The target was the formate dehydrogenase accessory protein from Euryarchaeota.

Target sequence: MNSSGGSCRDLLPDGELPPLPDGFVVNARTILQSMDKVNDYSAIWRRTGGMHCSLIVDRNGVVVSGVEDMGRHTTVDKVVGMAVLKGASLPDCFLVSSGRLPVDMVAKAYRAGIPVMVSNNAAFAGGIEFARKVNMTLAGFARPPNMTIYTGAGRILFS

Starting minibinder sequence: GSPLMEVRLIGPDGKEQIIVEVVEEEEKDEFYREVMERIEREGRRVEKIEDKGDVIIIYTRNKEGNLIVNVIIIFSAKFEPRKVEILQ

Predicted starting complex, target first:
């Protein structure tokens, strides 16, 4: 690819990002009830100033795996790895994280096949746009009894 | 009163939204009045109200003409989970 490798079209990313399949649904109440566990970790964060939390949770609200780490991106990598080691079906789970959600954190959940990602804080516009494009449910400011669903509300049930 | 749960569903451009509030049956009438007062304070115009018994849907528009929908779900002993498909 000497002189011919300079085409901008040849340098574009390969393929489209396939949308996540439909099928997983979860009650908003289940999500909000799981936030108590993240809020416990967040209280530690406020005291120490350095710890973030991610949880993988099944449709019934049972925690599959949970991780604290100084790096919020690292919590997602670790919590997914732990869930895989435990044999969890990630497409049948949701991910809860403390802290703000930039696009690269949302993309990590997408690559793991996780259909629903929720934070107790803001999601950035880039992450919301990415989630919408790949048919991922993304919610923020999940602090019982409140939550904001930015996209993918079709996976959320109310009762 | 306070709802059991309040969930906001945000439209793609951030201007339209659905506000879903789940409330106890005993607080239904008081909560409905509170929602209507909030709509008035915010200067929103009510376009339509659908009362389906265990769900009340109040379609409004703000001053910019953006759709803002209030959905009040009445919690009962018979749990039948619901999707909100107005923006879907």
């Amino acid at each position: 690819m000497n002189s011919s490798g300079g085409s901008c079209r040849d340098l574009l990313p390969d393929g489209e990002l396939p949308p996540l399949p439909d099928g997983f649904v979860v009650n908003a109440r289940t999500i909000l009830q799981s936030m108590d566990k993240v809020n416990d970790y967040s209280a530690i964060w406020r005291r120490t100033g350095g710890m973030h939390c991610s949880l993988i949770v099944d449709r019934n609200g049972v925690v599959v795996s949970g991780v604290e780490d100084m790096g919020r991106h690292t919590t997602v990598d670790k919590v997914v790895g732990m869930a895989v080691l435990k044999g969890a079906s990630l497409p049948d789970c949701f991910l809860v994280s403390s802290g703000r959600l930039p696009v690269d954190m949302v993309a990590k959940a997408y690559r793991a096949g996780i259909p629903v990602m929720v934070s107790n804080n803001a999601a950035f516009a880039g992450g919301i746009e990415f989630a919408r494009k790949v048919n991922m449910t993304l919610a923020g400011f999940a602090r019982p009894p409140n939550m904001t669903i930015y996209t993918g509300a079709g996976r959320i049930l109310f009762s | 009163g306070s709802p059991l749960m309040e969930v906001r569903l945000i439209g793609p451009d951030g201007k339209e939204q659905i506000i879903v509030e789940v409330v106890e049956e005993e607080e239904k009438d008081e909560f409905y009045r509170e929602v209507m007062e909030r709509i008035e304070r915010e200067g929103r115009r009510v376009e339509k109200i659908e009362d389906k018994g265990d769900v009340i849907i109040i379609y409004t528009r703000n001053k910019e003409g953006n759709l803002i929908v209030n959905v009040i779900i009445i919690f009962s002993a018979k749990f039948e989970p619901r999707k909100v498909e107005i923006l879907q």

All structures and effects described here were predicted by computer, not measured.

The first variant, compared with the starting design as the reference, carried K83W in a binder loop where Lys83 lay against the target's Leu157. The predicted stability of the complex was about the same, and the edit was not kept. Trp83 only grazed target Phe158, while binder Arg82 lost its backbone hydrogen bond to Phe158 and binder Pro81 came off target Ser159. The contacts did not explain why these losses cost so little.

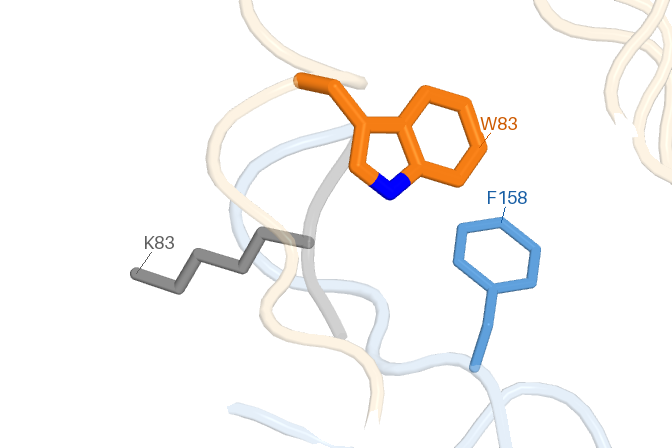
K83W near target Phe158, with the old binder laid onto the new pose, the old side chain in gray, the new one in orange and the target in blue. These views use one predicted model apiece and draw its polar contacts as dashes; a bond that most other predictions lack is treated as absent in the text.

R8F changed the binder's first strand, where Arg8 made backbone hydrogen bonds with target Met147 and Ile149 and rested against Thr148. The edit was predicted to destabilize the complex greatly and was dropped. No reliable binding arrangement emerged. A rigid aromatic ring may fit poorly beside the paired strands, where a flexible arginine can bend toward solvent.

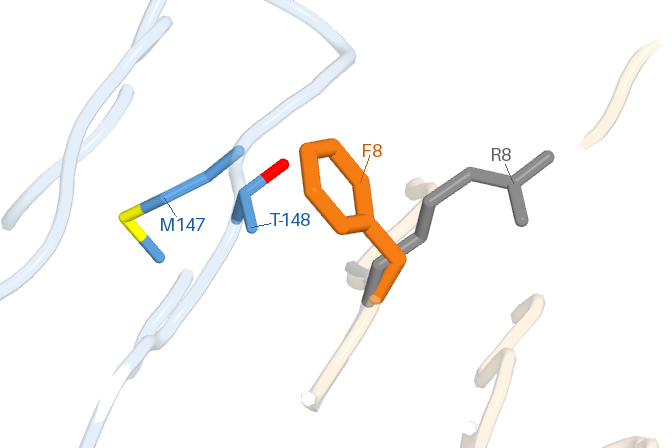
R8F with target Met147 and Thr148, the variant laid onto the earlier design's pose.

Earlier in that strand, L4M replaced a leucine that only brushed target Arg29 and Pro145. This was predicted to stabilize the complex, and the variant became the reference. Met4 touched the same residues just as lightly, but binder Lys83 now lay against target Gly154 and hydrogen-bonded to its backbone. The benefit may therefore have come from a small shift in how the binder sat.

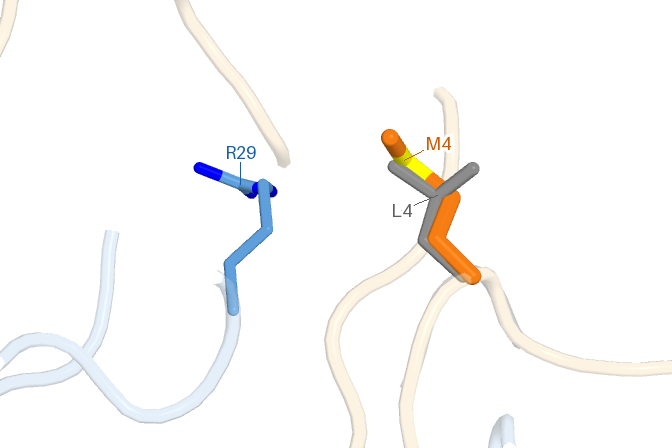
L4M beside target Arg29.

E6S shortened binder Glu6, whose backbone was hydrogen-bonded to those of target Pro145 and Met147. The modelled complex was stabilized, so Ser6 joined Met4 in the reference. Serine kept the backbone bonds, and binder Val22 gained contact with target Ser159. Strand pairing does not require a long, charged side chain, and a small polar one may have been easier to accommodate.

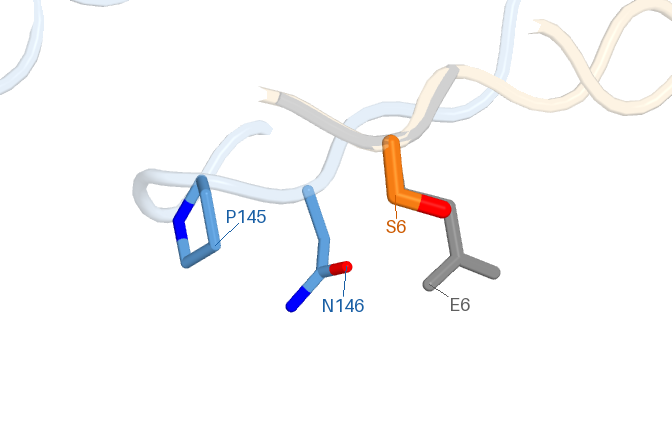
E6S beside target Pro145 and Asn146.

S6W and G11W together put tryptophans at binder Ser6, which paired with target Pro145 and Met147, and at Gly11, a binder loop residue with no consistent target contact. A large destabilization was predicted, and neither edit was retained. The binder could not be placed with confidence. Crowding at position 6 or loss of glycine's flexibility could have been responsible, but the variant did not separate the two.

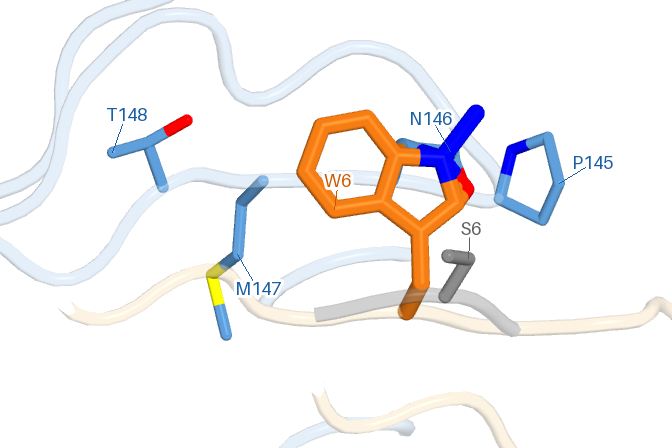
S6W with target Pro145, Asn146, Met147 and Thr148.

In the binder's fifth strand, I73V trimmed an isoleucine that in the reference was only just in reach of target Phe158. Computed stability hardly moved, and Ile73 stayed. Val73 settled against Phe158, while binder Val22 lost its contact with target Ser159. Either branched hydrophobic residue seemed adequate beside the ring.

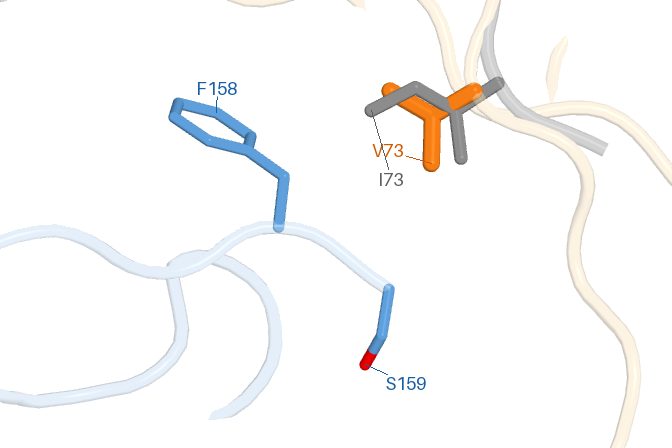
I73V near target Phe158 and Ser159.

M4I and L9I were combined in the first strand. Binder Met4 had been skimming target Pro145, and Leu9 sat against target Ile149 and Ala153. The pair was predicted neither to stabilize nor to destabilize the complex, leaving the reference as it was. Ile4 lightly touched target Arg29 and Pro145, while Ile9 kept leucine's partners and also reached target Phe158. That added contact was either worth little or offset by the other edit.

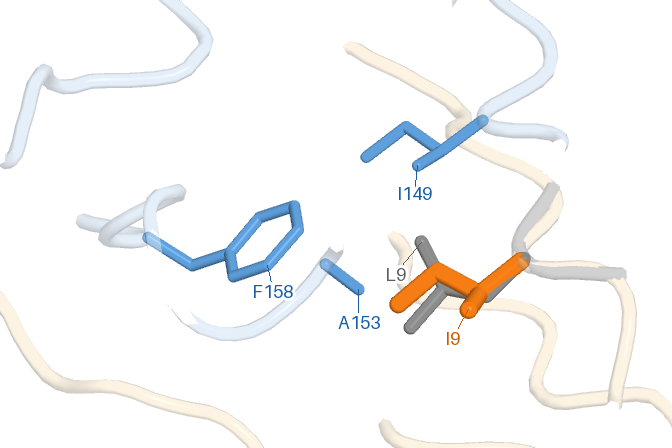
L9I among target Ile149, Ala153 and Phe158.

F75K and R82V altered two binder loop residues: Phe75, which leaned on target Ser159, and Arg82, which shared a backbone hydrogen bond with target Phe158. Predicted stability was essentially unchanged, and both edits were set aside. Val82 kept the bond and added packing against Phe158, and binder Phe79 met Ser159, but Lys75 brought a positive charge close to target Arg29. Extra packing and charge repulsion may have cancelled out.

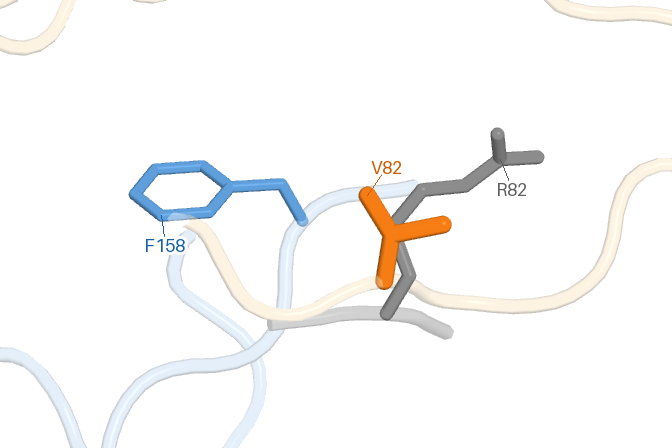
R82V beside target Phe158.

Another variant joined R8T with I73Y. Binder Arg8 paired with target Met147 and Ile149 and lay on Thr148, while Ile73 made glancing contact with target Phe158. The complex was expected to be about as stable as before, so the reference stood. Thr8 preserved the backbone bonds without the Thr148 contact. Binder Tyr73 and Met5 both pressed on Phe158, and binder Phe79 took over from Val22 against target Ser159. Arginine thus appeared dispensable at position 8, at least alongside Tyr73, perhaps because threonine is compact and suits strands.

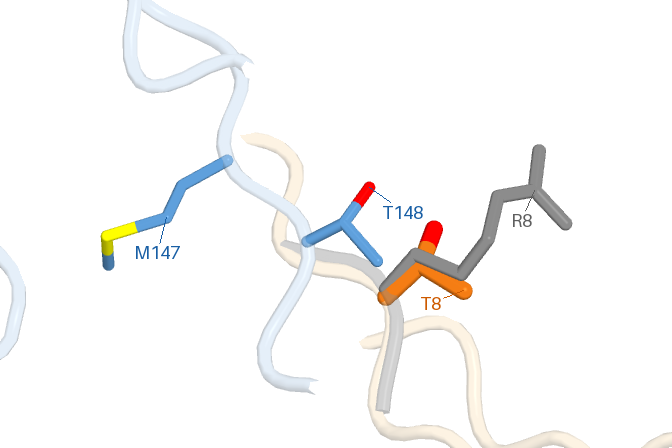
R8T beside target Met147 and Thr148.

L9I was then paired with F79N. Binder Leu9 contacted target Ile149 and Ala153, whereas Phe79, in a binder loop, had no lasting contact with the target. Together the edits were predicted to stabilize the complex, and both entered the reference. Ile9 again added target Phe158 to its partners, and Asn79 made no regular contact. Fuller hydrophobic packing or a more polar loop could have helped, but neither edit was tried alone, and L9I had brought no gain in the company of M4I.

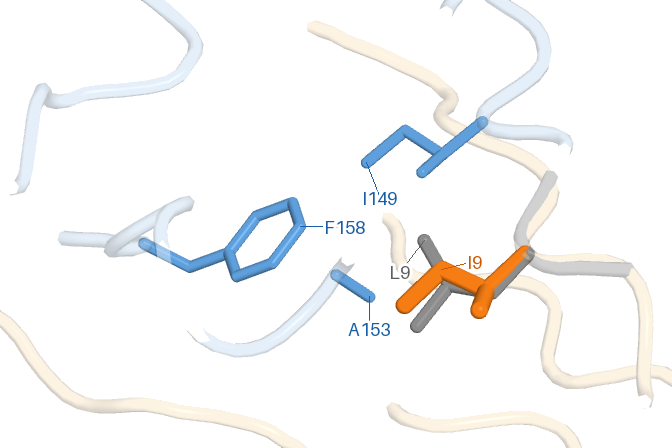
L9I with target Ile149, Ala153 and Phe158.

S6T and P12E changed binder Ser6, backbone-bonded to target Pro145 and Met147, and Pro12, a loop residue that grazed target Arg132. They made no appreciable difference to modelled stability and were not carried forward. Thr6 held the strand pairing and Glu12 lay against Arg132, while binder Met5 lost contact with target Arg29. The result was consistent with position 6 accepting small polar side chains.

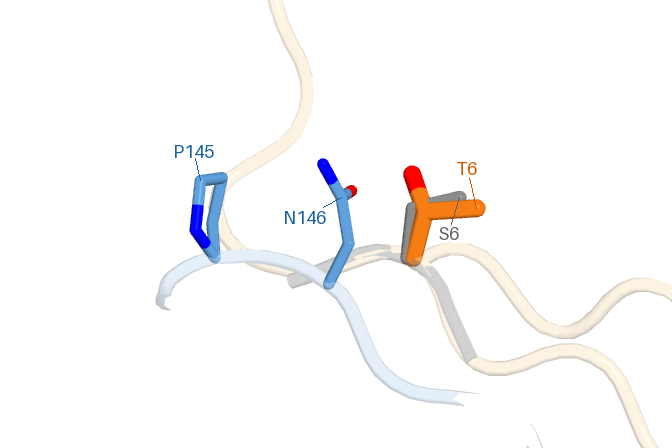
S6T beside target Pro145 and Asn146.

R82I replaced the binder arginine whose backbone bonded to target Phe158. The prediction was neutral for the stability of the complex, and Arg82 remained. Ile82 kept the hydrogen bond and added packing against Phe158, as valine had. This position probably contributed mainly through its backbone, which all three residues could supply.

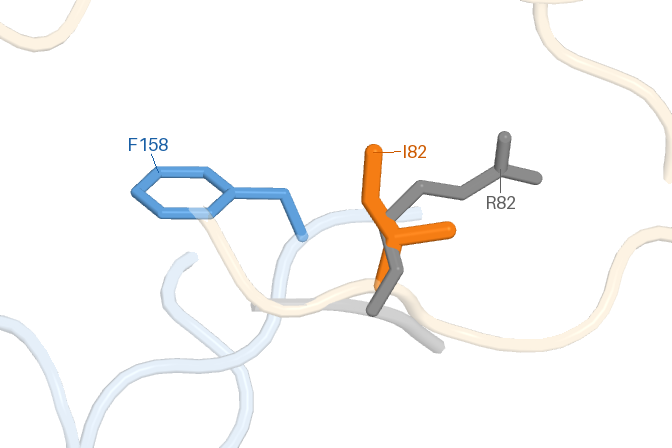
R82I beside target Phe158.

V7W enlarged binder Val7, which nestled among target Met147, Ile149 and Phe158. The complex was predicted to be strongly destabilized, and valine was retained. The variant had no dependable placement on the target. The hydrophobic space that held valine was probably too tight for an indole ring, and making room could have forced the paired strands apart.

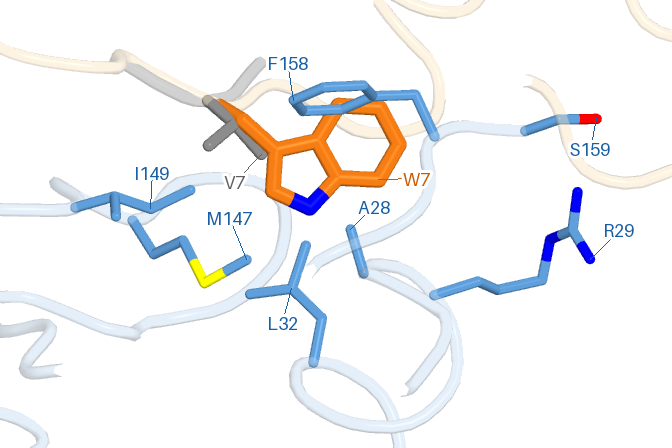
V7W with target Ala28, Arg29, Leu32, Met147, Ile149, Phe158 and Ser159.

Near the binder's amino terminus, P3F replaced a proline in faint contact with target Pro145. Computed stability stayed level, and the edit was not adopted. Phe3 found no consistent partner on the target, suggesting that this position lay too far toward the edge for a larger hydrophobic group to help.

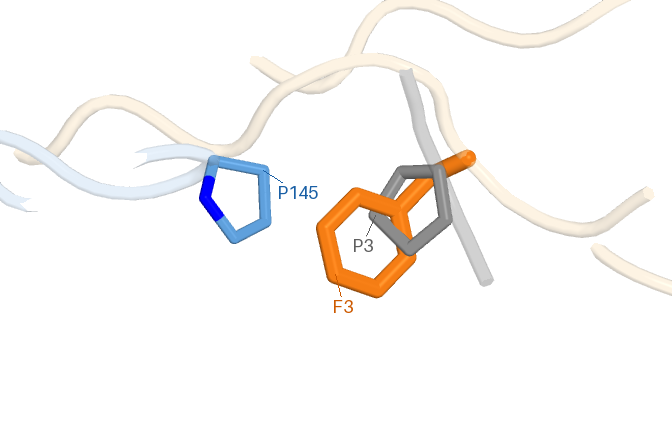
P3F near target Pro145.

M4W put tryptophan in place of binder Met4, which brushed target Arg29 and Pro145. Neither stabilization nor destabilization was predicted, so the reference kept methionine. Trp4 and binder Met5 both rested on Pro145, and the backbone of binder Pro3 formed a hydrogen bond with Arg29. These additions at the rim of the site apparently offered little net benefit.

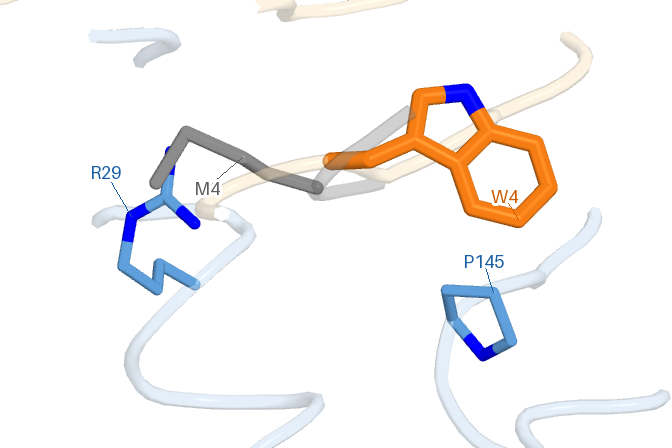
M4W beside target Arg29 and Pro145.

F75D introduced a negative charge at binder Phe75, which in this reference lay against target Arg29. The modelled complex was about equally stable, and the edit was left out. Asp75 formed a salt bridge with Arg29, while binder Met5 lost its contact with that arginine. The charge pair may only have repaid the lost packing, since salt bridges at a surface compete with water.

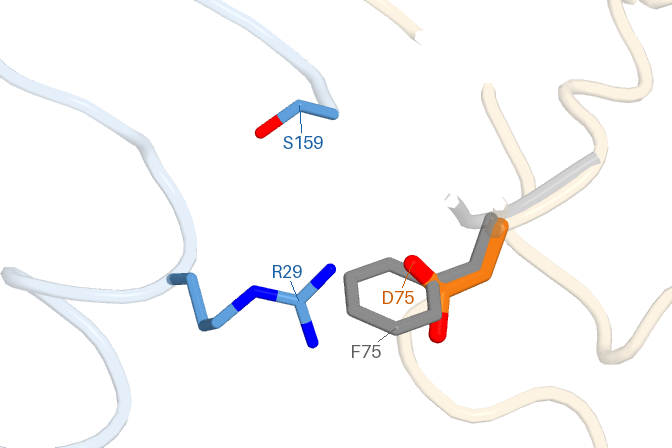
F75D near target Arg29 and Ser159.

E16S removed the charge from Glu16, a binder loop residue without a persistent target contact. It was predicted to stabilize the complex and was taken into the reference. Ser16 did not engage the target either, so the contacts offered no explanation. An indirect effect on loop shape or overall charge was possible.

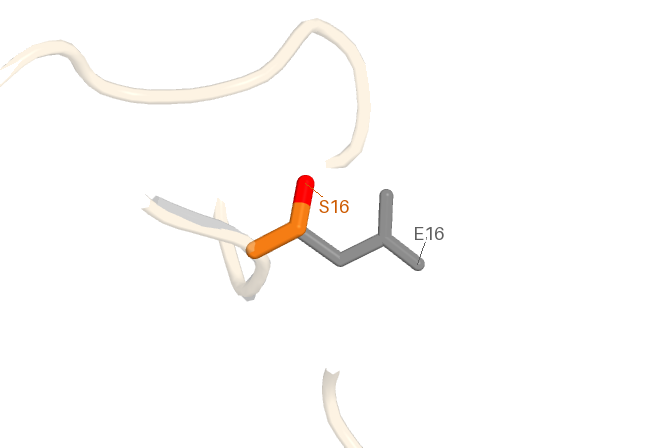
E16S, with no target residue close enough to be drawn.

P81F and K83W were made together in a binder loop. Pro81 rested on target Leu157 and Ser159, while Lys83 lay against target Gly154 and Leu157 and hydrogen-bonded to the Gly154 backbone. The pair was predicted to destabilize the complex and was discarded. Phe81 took over the backbone bond to target Phe158 from binder Arg82, which moved to Gly154 and Leu157. Trp83 lay on Phe158, and binder Val84 left that ring for Gly154. The loop seemed to have slipped into a less favorable register. K83W alone had been neutral, but in an earlier reference, so the loss could not be assigned to P81F with certainty.

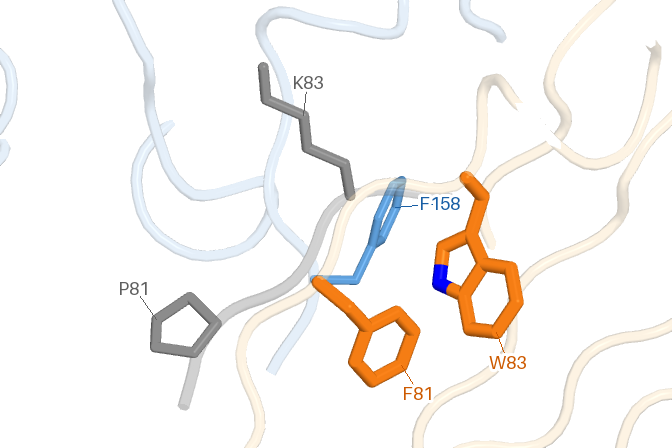
P81F and K83W near target Phe158, with the old binder laid onto the new pose.

The best design overall carried L4M, E6S, L9I, E16S and F79N, which together were predicted to stabilize the complex greatly relative to the start.

Final minibinder sequence: GSPMMSVRIIGPDGKSQIIVEVVEEEEKDEFYREVMERIEREGRRVEKIEDKGDVIIIYTRNKEGNLIVNVIIIFSAKNEPRKVEILQ

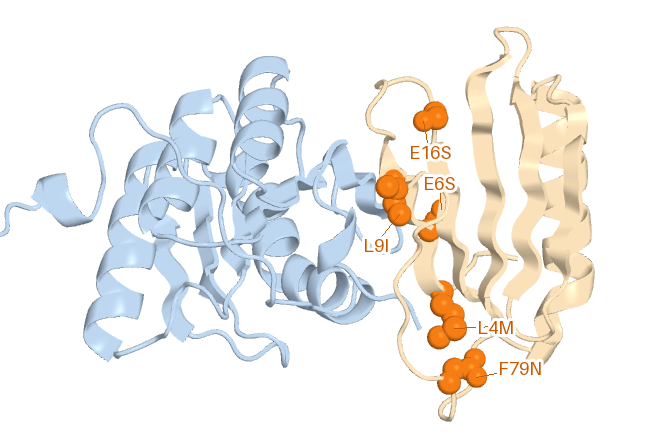
The whole final complex, with the target in pale blue, the binder in pale orange and the side chains that differ from the start as orange spheres.

Against this target, the predictions favored a binder strand whose positions 6, 8 and 10 paired through the backbone with target Pro145, Met147 and Ile149. Serine or threonine suited position 6, and arginine suited position 8, where threonine was tolerated alongside I73Y. Hydrophobic side chains of moderate size supplied the packing: binder Met5 against target Ala28, Arg29 and Leu32, binder Val7 and Ile9 around target Ile149 and Phe158, and binder Ile10 on target Thr148 and Tyr150.

The favored design also surrounded target Phe158 with binder Val20, Ile73 and Val84, and held the same target loop through binder Val22, Pro81, the backbone of position 82 and the bond from Lys83 to target Gly154. Away from the interface, it had small polar residues at binder positions 16 and 79. The predictions argued against tryptophan at position 7, phenylalanine at position 8, and the paired aromatic edits at 6 and 11 or at 81 and 83. Extra bulk at 3 or 4, added packing at 82 and a salt bridge from 75 brought no predicted gain.